The target is a heme-degrading domain-containing protein from an unclassified Clostridium.

Target sequence: MGEYERRLSELKQETEEIHFKRFLAEDAYKLGNRMVQAAMDKGVDLAVMIRVNQKMMFYFAFDGTDLNHERAVIRKSNVSDAFRCPSLKIFYELQQSGLTIKDRGRDPMEYLALGGAVPIYVEQAGIIGTICVSGMSHFEDHQFAVDCIKGYLAGSI

Starting nanobody, numbered sequentially along the chain: EVQLVESGGGLVQAGGSLRLSCAASGRTSNIFYVGWFRQAPGKERTFVARIIAATDRTYYADSVKGRFTISRDNAKNTVYLQMNSLKPEDTAIYYCAALRLESLISFKTYWGQGTQVTVSS

The predicted pose of the binder on its target:
Amino acid sequence: MGEYERRLSELKQETEEIHFKRFLAEDAYKLGNRMVQAAMDKGVDLAVMIRVNQKMMFYFAFDGTDLNHERAVIRKSNVSDAFRCPSLKIFYELQQSGLTIKDRGRDPMEYLALGGAVPIYVEQAGIIGTICVSGMSHFEDHQFAVDCIKGYLAGSI
Amino acid sequence: EVQLVESGGGLVQAGGSLRLSCAASGRTSNIFYVGWFRQAPGKERTFVARIIAATDRTYYADSVKGRFTISRDNAKNTVYLQMNSLKPEDTAIYYCAALRLESLISFKTYWGQGTQVTVSS
């Protein structure tokens, strides 16, 4: 199995495992604050954004970020919204095919096919929005978002 | 900090059934999944099944889908693996595993000691 195939397979399973039973404004508030605290604990400066049906539900940007990070979370989220998958999946697909986001009919100024945007999947409703970060490598951005979601979802045995 | 104790392994003829149990104790909060892995002689440990704590969604390796069923009893902090239509290639040490959140973004996998399942032809 090639590296891209393995990574895509892992990403598929990971995505299926991070479903929500519900996702309301209260969840965006709680998860967003959890992500900010986790970034503080990790010592990294991030932009953090949560959108539901393209309505901004949460945004926080550390002092070490700038307008490029703000644009990045928007552009990564646009990829996730348009393709209904994590933005990292599109990164791997483009790398595998040798294509660009422009070749897929999307404006690179508005679409950034790098990891960091993860769909909000609600059981029985489907994908309703996106959770996104930018500020580390885009692989680390993706993993950070996933880990925060998993932590928010963790329960008792 | 989480202790996992497997039980229910043993010797069974091909086509038979076994039910494995994994009892969890200690710090059983903040679990993302509980699952089963197995290690056949001379092979690496491989995924069998898992159940997601938040949703009860289950996920299976292709080799066991349709034959094995994972479930849990939250009141008993116990996860089960019902293994039906057992084949000699299912022979392995079966390990219970729990993925636990240790900090806001740090996870650790806890492993049980394993239980032997042997399927004779």

Every structure and binding effect described here is computed, not measured.

## Mutant 1: positions 29 and 31

Two swaps in the binder's CDR1 come together: serine 29 to aspartate and isoleucine 31 to tyrosine. Ser29 only grazes Gly155 and Ser156 in the target's C-terminal tail. Ile31 forms a backbone-to-backbone hydrogen bond with target Gly155 and rests against Ile157.

The prediction is that the pair leaves binding about unchanged, so the starting design remains the baseline. Asp29 stays peripheral, Tyr31 keeps the isoleucine's contacts, and binder Ile105 picks up target Ala38. A backbone bond can survive a change of side chain, which may explain the tolerance.

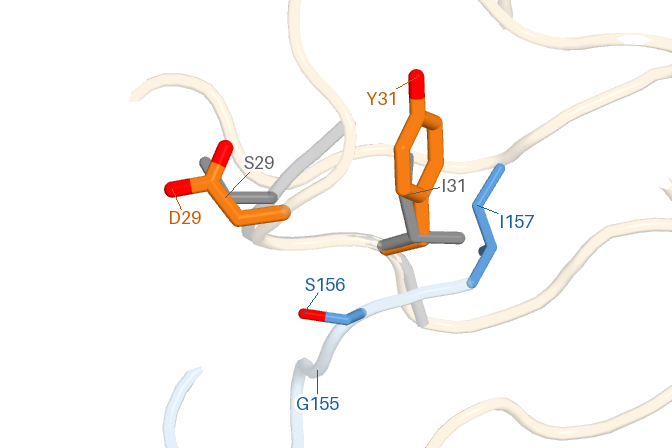
Isoleucine 31 to tyrosine and serine 29 to aspartate beside target Gly155, Ser156 and Ile157, with old side chains gray, new ones orange and target residues blue. Throughout, dashed lines are the polar contacts of just the one model drawn; the text follows the consensus of the predictions, so the two can differ.

## Mutant 2: position 29

Binder serine 29, at the fringe of target Gly155 and Ser156, goes to tyrosine.

Checked in silico, the swap looks like a wash and is not kept. The ring makes no more of the tail than serine does, though binder Ala53 gains contact with target Gly155. Position 29 probably lies too far out for extra bulk to matter.

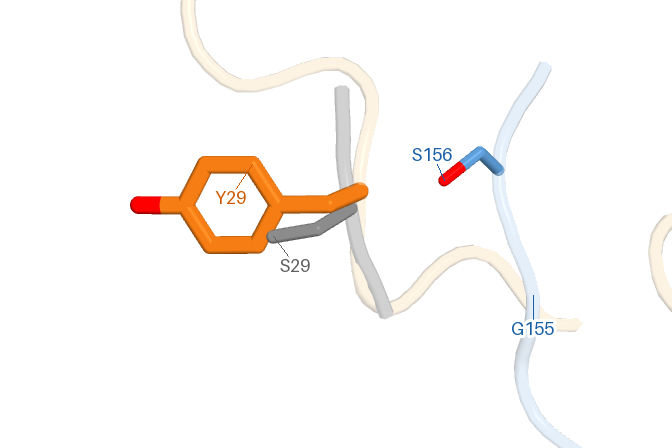
Serine 29 to tyrosine near target Gly155 and Ser156.

## Mutant 3: position 50

In the binder's CDR2, arginine 50 goes to isoleucine. The arginine forms a salt bridge with Glu17, on a target helix.

This mutant is predicted to underperform the baseline by a wide margin and is dropped. It cannot be placed reliably on the target, so its contacts are unknown. A short, uncharged side chain cannot pair with glutamate, and losing that pairing is the likely cause.

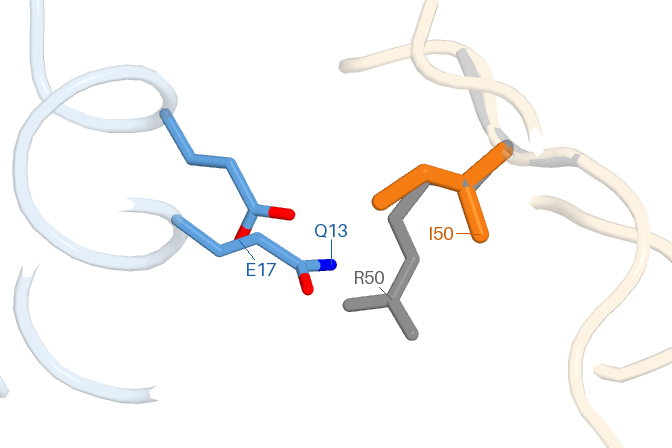
Arginine 50 to isoleucine, laid onto the earlier design's pose, with target Gln13 and Glu17.

## Mutant 4: positions 50, 101 and 107

The binder takes arginine 50 to lysine and, in CDR3, leucine 101 to isoleucine and phenylalanine 107 to tyrosine. Arg50 pairs with target Glu17, Leu101 lies on target Gly151, and Phe107 leans on Asp147 and Lys150 of the same helix as Gly151.

With these swaps, predicted affinity falls, and the baseline stands. Lys50 keeps the salt bridge and lies against Glu17. Ile101 touches both Lys150 and Gly151, while Tyr107 holds Asp147 but loses Lys150. That lost ring contact may be the cost, but no swap is isolated.

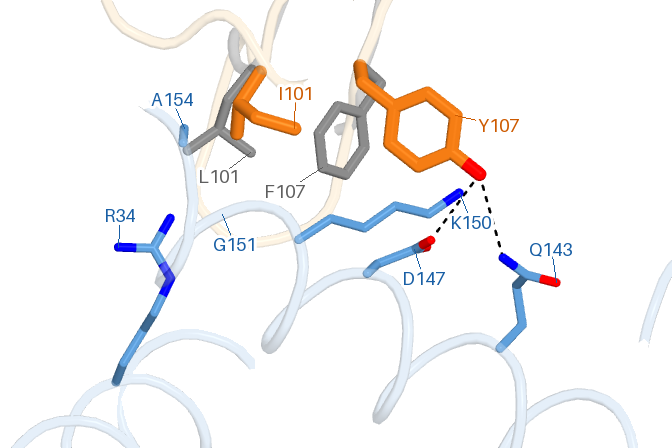
Leucine 101 to isoleucine and phenylalanine 107 to tyrosine, with target Arg34, Gln143, Asp147, Lys150, Gly151 and Ala154.

## Mutant 5: positions 34 and 105

Binder valine 34 goes to threonine in CDR1, and isoleucine 105 to aspartate in CDR3. Val34 touches target Ile157, and Ile105 sits against target Phe144, Asp147 and Cys148.

Given both swaps, the binder is expected to bind worse, and neither is kept. Thr34 makes no lasting contact. Asp105 touches target Ala38 and Asp147 but leaves Phe144 and Cys148. Binder Asn30 also loses its backbone bond to target Gly155, and binder Ile31 its contact with Ile157. Both swaps put polar groups at hydrophobic contacts, and one sets an acid beside an acid, so either could be responsible.

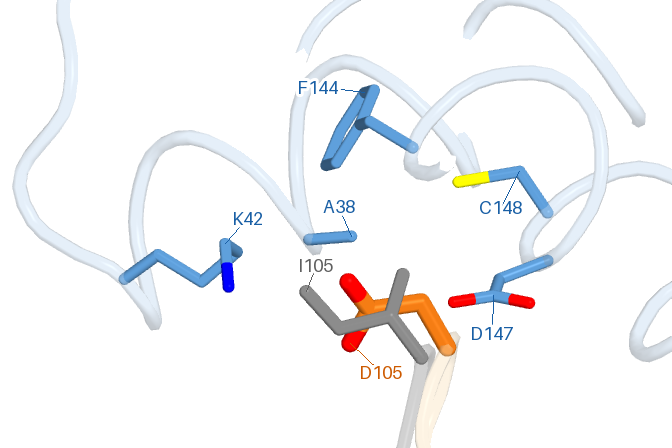
Isoleucine 105 to aspartate among target Ala38, Lys42, Phe144, Asp147 and Cys148.

## Mutant 6: position 59

In the binder's CDR2, tyrosine 59 goes to phenylalanine. The tyrosine only brushes target Gln13 and Glu16.

Carrying this swap, the modelled complex appears more stable, and the mutant becomes the baseline. Phe59 settles against target Glu16 and Glu17, and binder Arg57 gains a hydrogen bond to the Glu16 backbone. Removing the hydroxyl plausibly lets the ring fit the helix while leaving room for the arginine.

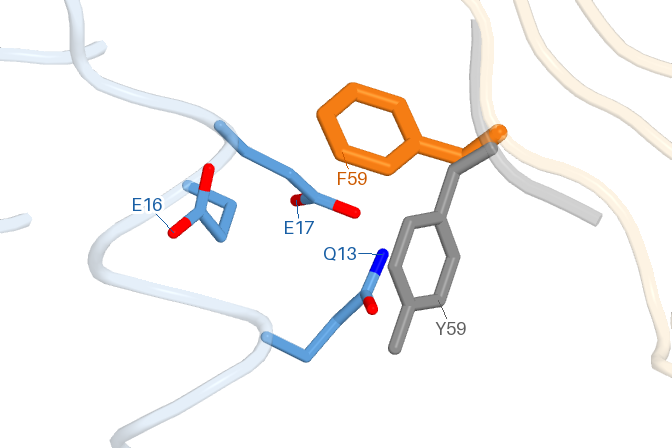
Tyrosine 59 to phenylalanine with target Gln13, Glu16 and Glu17.

## Mutant 7: positions 29, 50 and 53

The binder takes serine 29 to glutamate, arginine 50 to lysine and, also in CDR2, alanine 53 to valine. Ser29 and Ala53 both skim target Gly155 and Ser156, while Arg50 pairs with target Glu17.

The prediction is that these swaps strengthen binding, and all three enter the baseline. Glu29 remains marginal, Lys50 keeps the salt bridge and lies along Glu17, and Val53 reaches Gly155. Binder Thr28 gains a backbone bond with target Ile157. Valine may fill space beside the tail, but the credit belongs to the set. Lys50 also appears in the predicted loss of mutant 4, so it is no guarantee by itself.

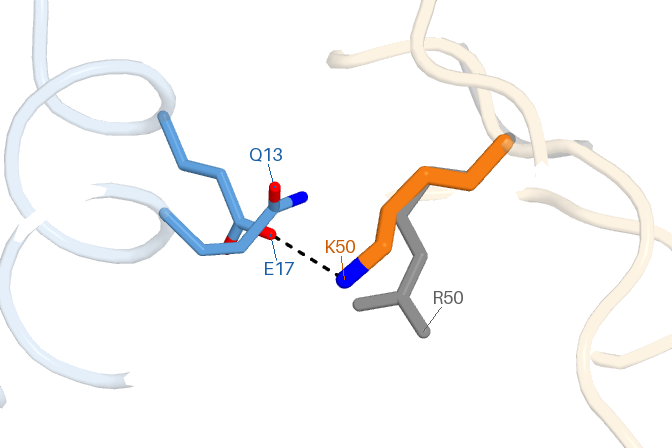
Arginine 50 to lysine with target Gln13 and Glu17.

## Mutant 8: position 59

Binder phenylalanine 59, resting on target Glu16 and Glu17, goes back to tyrosine.

In silico this looks like a downgrade, so Phe59 stays. Tyr59 touches both glutamates and hydrogen-bonds to the Glu16 backbone, while binder Arg57 loses its own bond there. Together with mutant 6, this suggests that the hydroxyl interferes with the arginine and that its own bond does not compensate.

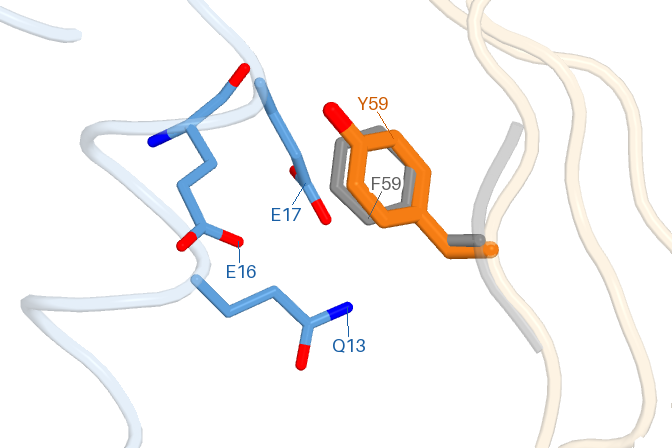
Phenylalanine 59 to tyrosine with target Gln13, Glu16 and Glu17.

## Mutant 9: positions 52 and 54

In the binder's CDR2, isoleucine 52 goes to lysine and alanine 54 to valine. Ile52 lies against target Glu17, and Ala54 against target Leu153.

The mutant is computed to fall far short of the baseline and is discarded. Lys52 forms a salt bridge with Glu17, Val54 touches target Leu153 and Ala154, and binder Arg57 pairs with target Glu123. However, binder Lys50 no longer lies snugly along Glu17, and binder Thr55 leaves target His19. A second lysine may crowd the first, or valine may be too bulky. Either way, added salt bridges do not ensure a predicted gain.

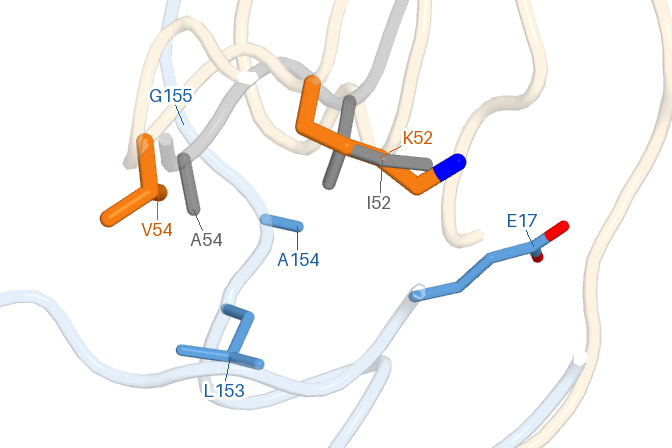
Alanine 54 to valine and isoleucine 52 to lysine, with target Glu17, Leu153, Ala154 and Gly155.

## Mutant 10: positions 29 and 30

In the binder's CDR1, glutamate 29 goes to leucine and asparagine 30 to arginine. Glu29 grazes target Gly155 and Ser156, and Asn30 shares a backbone hydrogen bond with Gly155.

After these swaps, predicted affinity holds roughly steady, and the baseline is unchanged. Leu29 just reaches target Ile157. Arg30 loses the backbone bond and only brushes target Ala154, which binder Leu101 now contacts. Binder Ala24 and Thr28 let go of Ile157. The contacts do not explain why these losses cost so little.

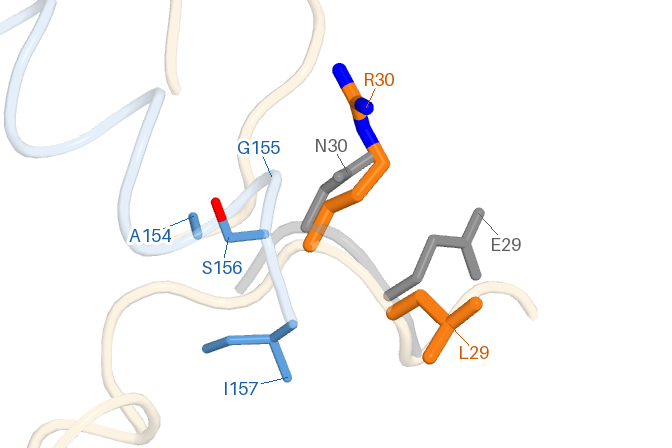
Asparagine 30 to arginine and glutamate 29 to leucine, with target Ala154, Gly155, Ser156 and Ile157.

## Mutant 11: positions 101 and 106

In the binder's CDR3, leucine 101 goes to valine and serine 106 to lysine. Leu101 lies on target Gly151, while Ser106 has no persistent partner on the target.

Given this pair, the binder is expected to bind better, and both swaps join the baseline. Val101 still touches Gly151, and Lys106 still has no regular contact. The contacts therefore leave the gain unexplained, and neither swap can be credited alone.

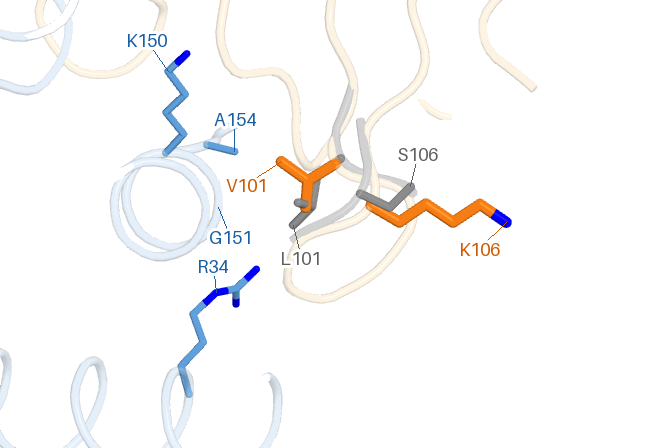
Leucine 101 to valine and serine 106 to lysine, with target Arg34, Lys150, Gly151 and Ala154.

## Mutant 12: position 32

In the binder's CDR1, phenylalanine 32 goes to leucine. The ring spans two target helices, touching Glu17 on one and Lys150 and Leu153 on the other.

Carrying leucine, the modelled complex appears much less stable, so Phe32 stays. Leu32 retains only Lys150, although binder Val101 gains target Ala154. Leucine is hydrophobic too, but it apparently lacks the reach and flat face needed to bridge the helices.

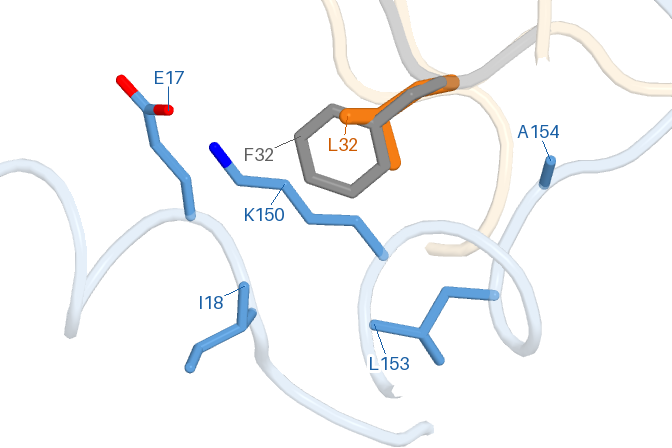
Phenylalanine 32 to leucine among target Glu17, Ile18, Lys150, Leu153 and Ala154.

## Mutant 13: position 54

Binder alanine 54, which touches target Leu153, goes to glutamate.

The prediction is that this weakens binding, and the swap is dropped. Glu54 still meets Leu153 but gains no salt bridge. Binder Val101 picks up target Ala154, while binder Thr28 loses target Ile157 and binder Leu104 loses a backbone hydrogen bond to target Arg34. A larger, charged side chain beside leucine may nudge the whole binder, and mutant 9 is also consistent with limited room here.

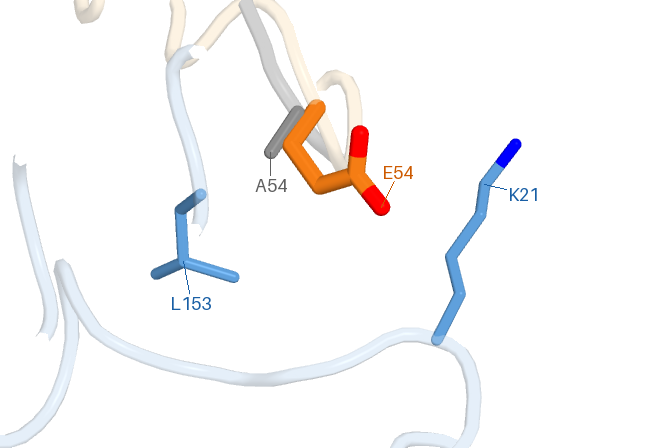
Alanine 54 to glutamate with target Lys21 and Leu153.

## Mutant 14: positions 31, 32 and 59

The binder takes isoleucine 31 to histidine, phenylalanine 32 to tyrosine and phenylalanine 59 to leucine. On the target, Ile31 holds the Gly155 backbone and touches Ile157, Phe32 spans Glu17, Lys150 and Leu153, and Phe59 covers Gln13, Glu16 and Glu17.

Checked in silico, the combination looks like a large downgrade, and none of it is kept. His31 loses its hold on the tail and merely skims target Ala154. Tyr32 keeps Lys150 and Leu153 but now meets Glu17 through a hydrogen bond to its backbone, and Leu59 gives up Gln13. Several hydrophobic contacts erode at once, which probably matters, though the blame cannot be divided.

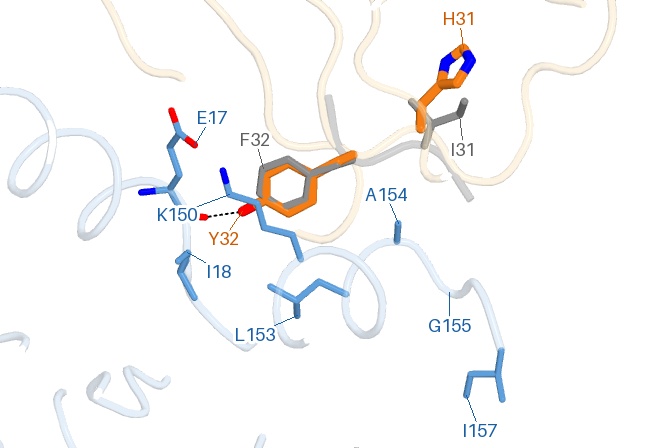
Phenylalanine 32 to tyrosine and isoleucine 31 to histidine, with target Glu17, Ile18, Lys150, Leu153, Ala154, Gly155 and Ile157.

## Mutant 15: position 107

Binder phenylalanine 107, lying against target Asp147 and Lys150, goes to isoleucine.

This mutant is predicted to perform far below the baseline, so Phe107 stays. Ile107 keeps only Asp147. Binder Thr28 loses target Ile157 and binder Leu104 its bond to target Arg34, while new contacts from binder Arg57 to target Glu16 and binder Ile105 to target Asp41 do not make up the difference. Tyrosine in mutant 4 also loses Lys150, suggesting that the plain phenyl ring best fits that lysine's long carbon chain.

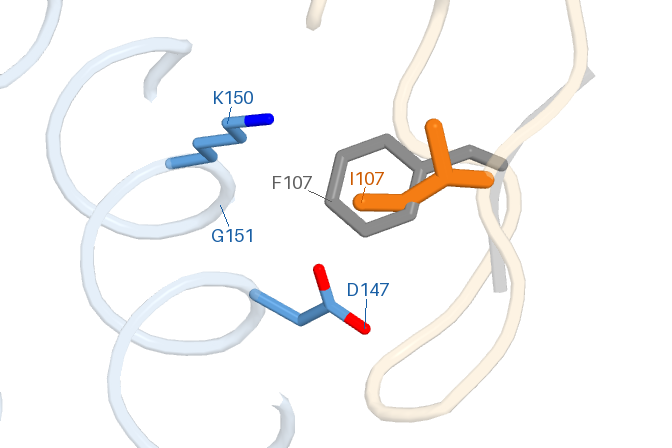
Phenylalanine 107 to isoleucine with target Asp147, Lys150 and Gly151.

## Mutant 16: position 104

In the binder's CDR3, leucine 104 goes to threonine. The leucine lies along a target helix at Arg34, Gln37 and Ala38, with a backbone hydrogen bond to Arg34.

With this swap, computed affinity falls, and Leu104 is retained. Thr104 keeps Ala38 and hydrogen-bonds to target Asp41 but loses Arg34 and Gln37. Binder Ile105 gains target Lys42, while binder Ala24 and Thr28 release target Ile157. The new polar bond seemingly cannot replace the surface that leucine covers.

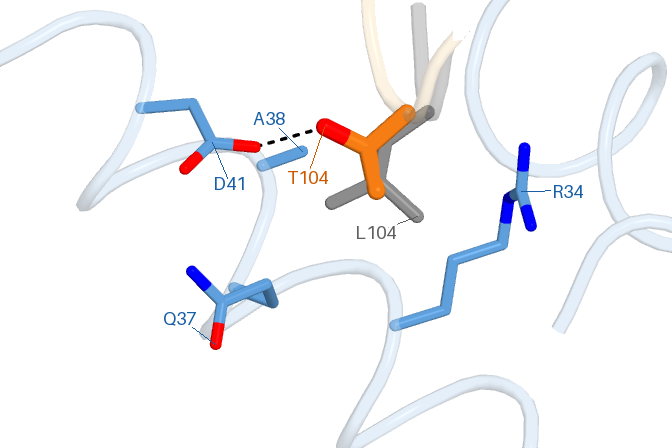
Leucine 104 to threonine with target Arg34, Gln37, Ala38 and Asp41.

## The resulting design

The best design overall is mutant 11, which carries Glu29, Lys50, Val53, Phe59, Val101 and Lys106. It is predicted to bind far better than the starting nanobody, and its interface is modelled with confidence.

Final sequence: EVQLVESGGGLVQAGGSLRLSCAASGRTENIFYVGWFRQAPGKERTFVAKIIVATDRTFYADSVKGRFTISRDNAKNTVYLQMNSLKPEDTAIYYCAALRVESLIKFKTYWGQGTQVTVSS

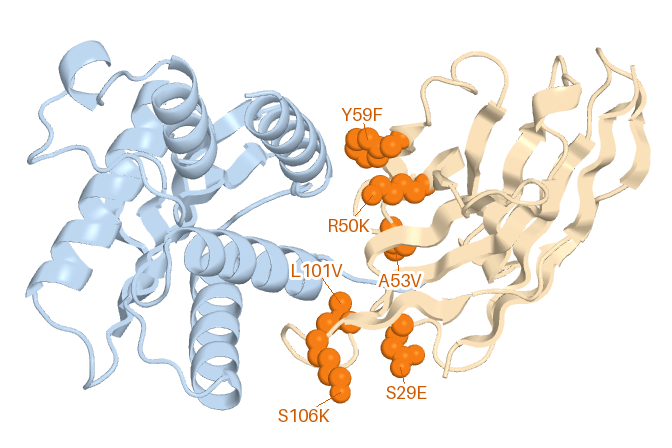
The whole final complex, with the target pale blue, the binder pale orange and side chains that differ from the start as orange spheres.

## What the target wants

The predictions favor phenylalanine at three binder positions: 32, bridging target Glu17, Lys150 and Leu153; 107, against target Asp147 and Lys150; and 59, over target Gln13, Glu16 and Glu17. Aliphatic replacements at 32 and 107 bring large predicted losses, and a hydroxyl at 59 is disfavored.

They also favor a positive charge, lysine or arginine, at binder position 50 to pair with target Glu17. Nearby, the best design keeps hydrophobic Ile52 and Val53 and a small Ala54. An extra lysine at 52 or a larger residue at 54 appears only in mutants predicted to bind worse.

In the binder's CDR3, hydrophobic side chains are preferred: leucine at 104 along target Arg34 to Ala38 and, on evidence from combined swaps, isoleucine at 105 against target Phe144 and Cys148 and valine at 101 over target Gly151. CDR1 holds the target's tail through backbone bonds and contacts with Ile157, while binder position 29 tolerates varied side chains. Throughout, the predictions argue against trading a well-fitted hydrophobic contact for a new hydrogen bond or salt bridge.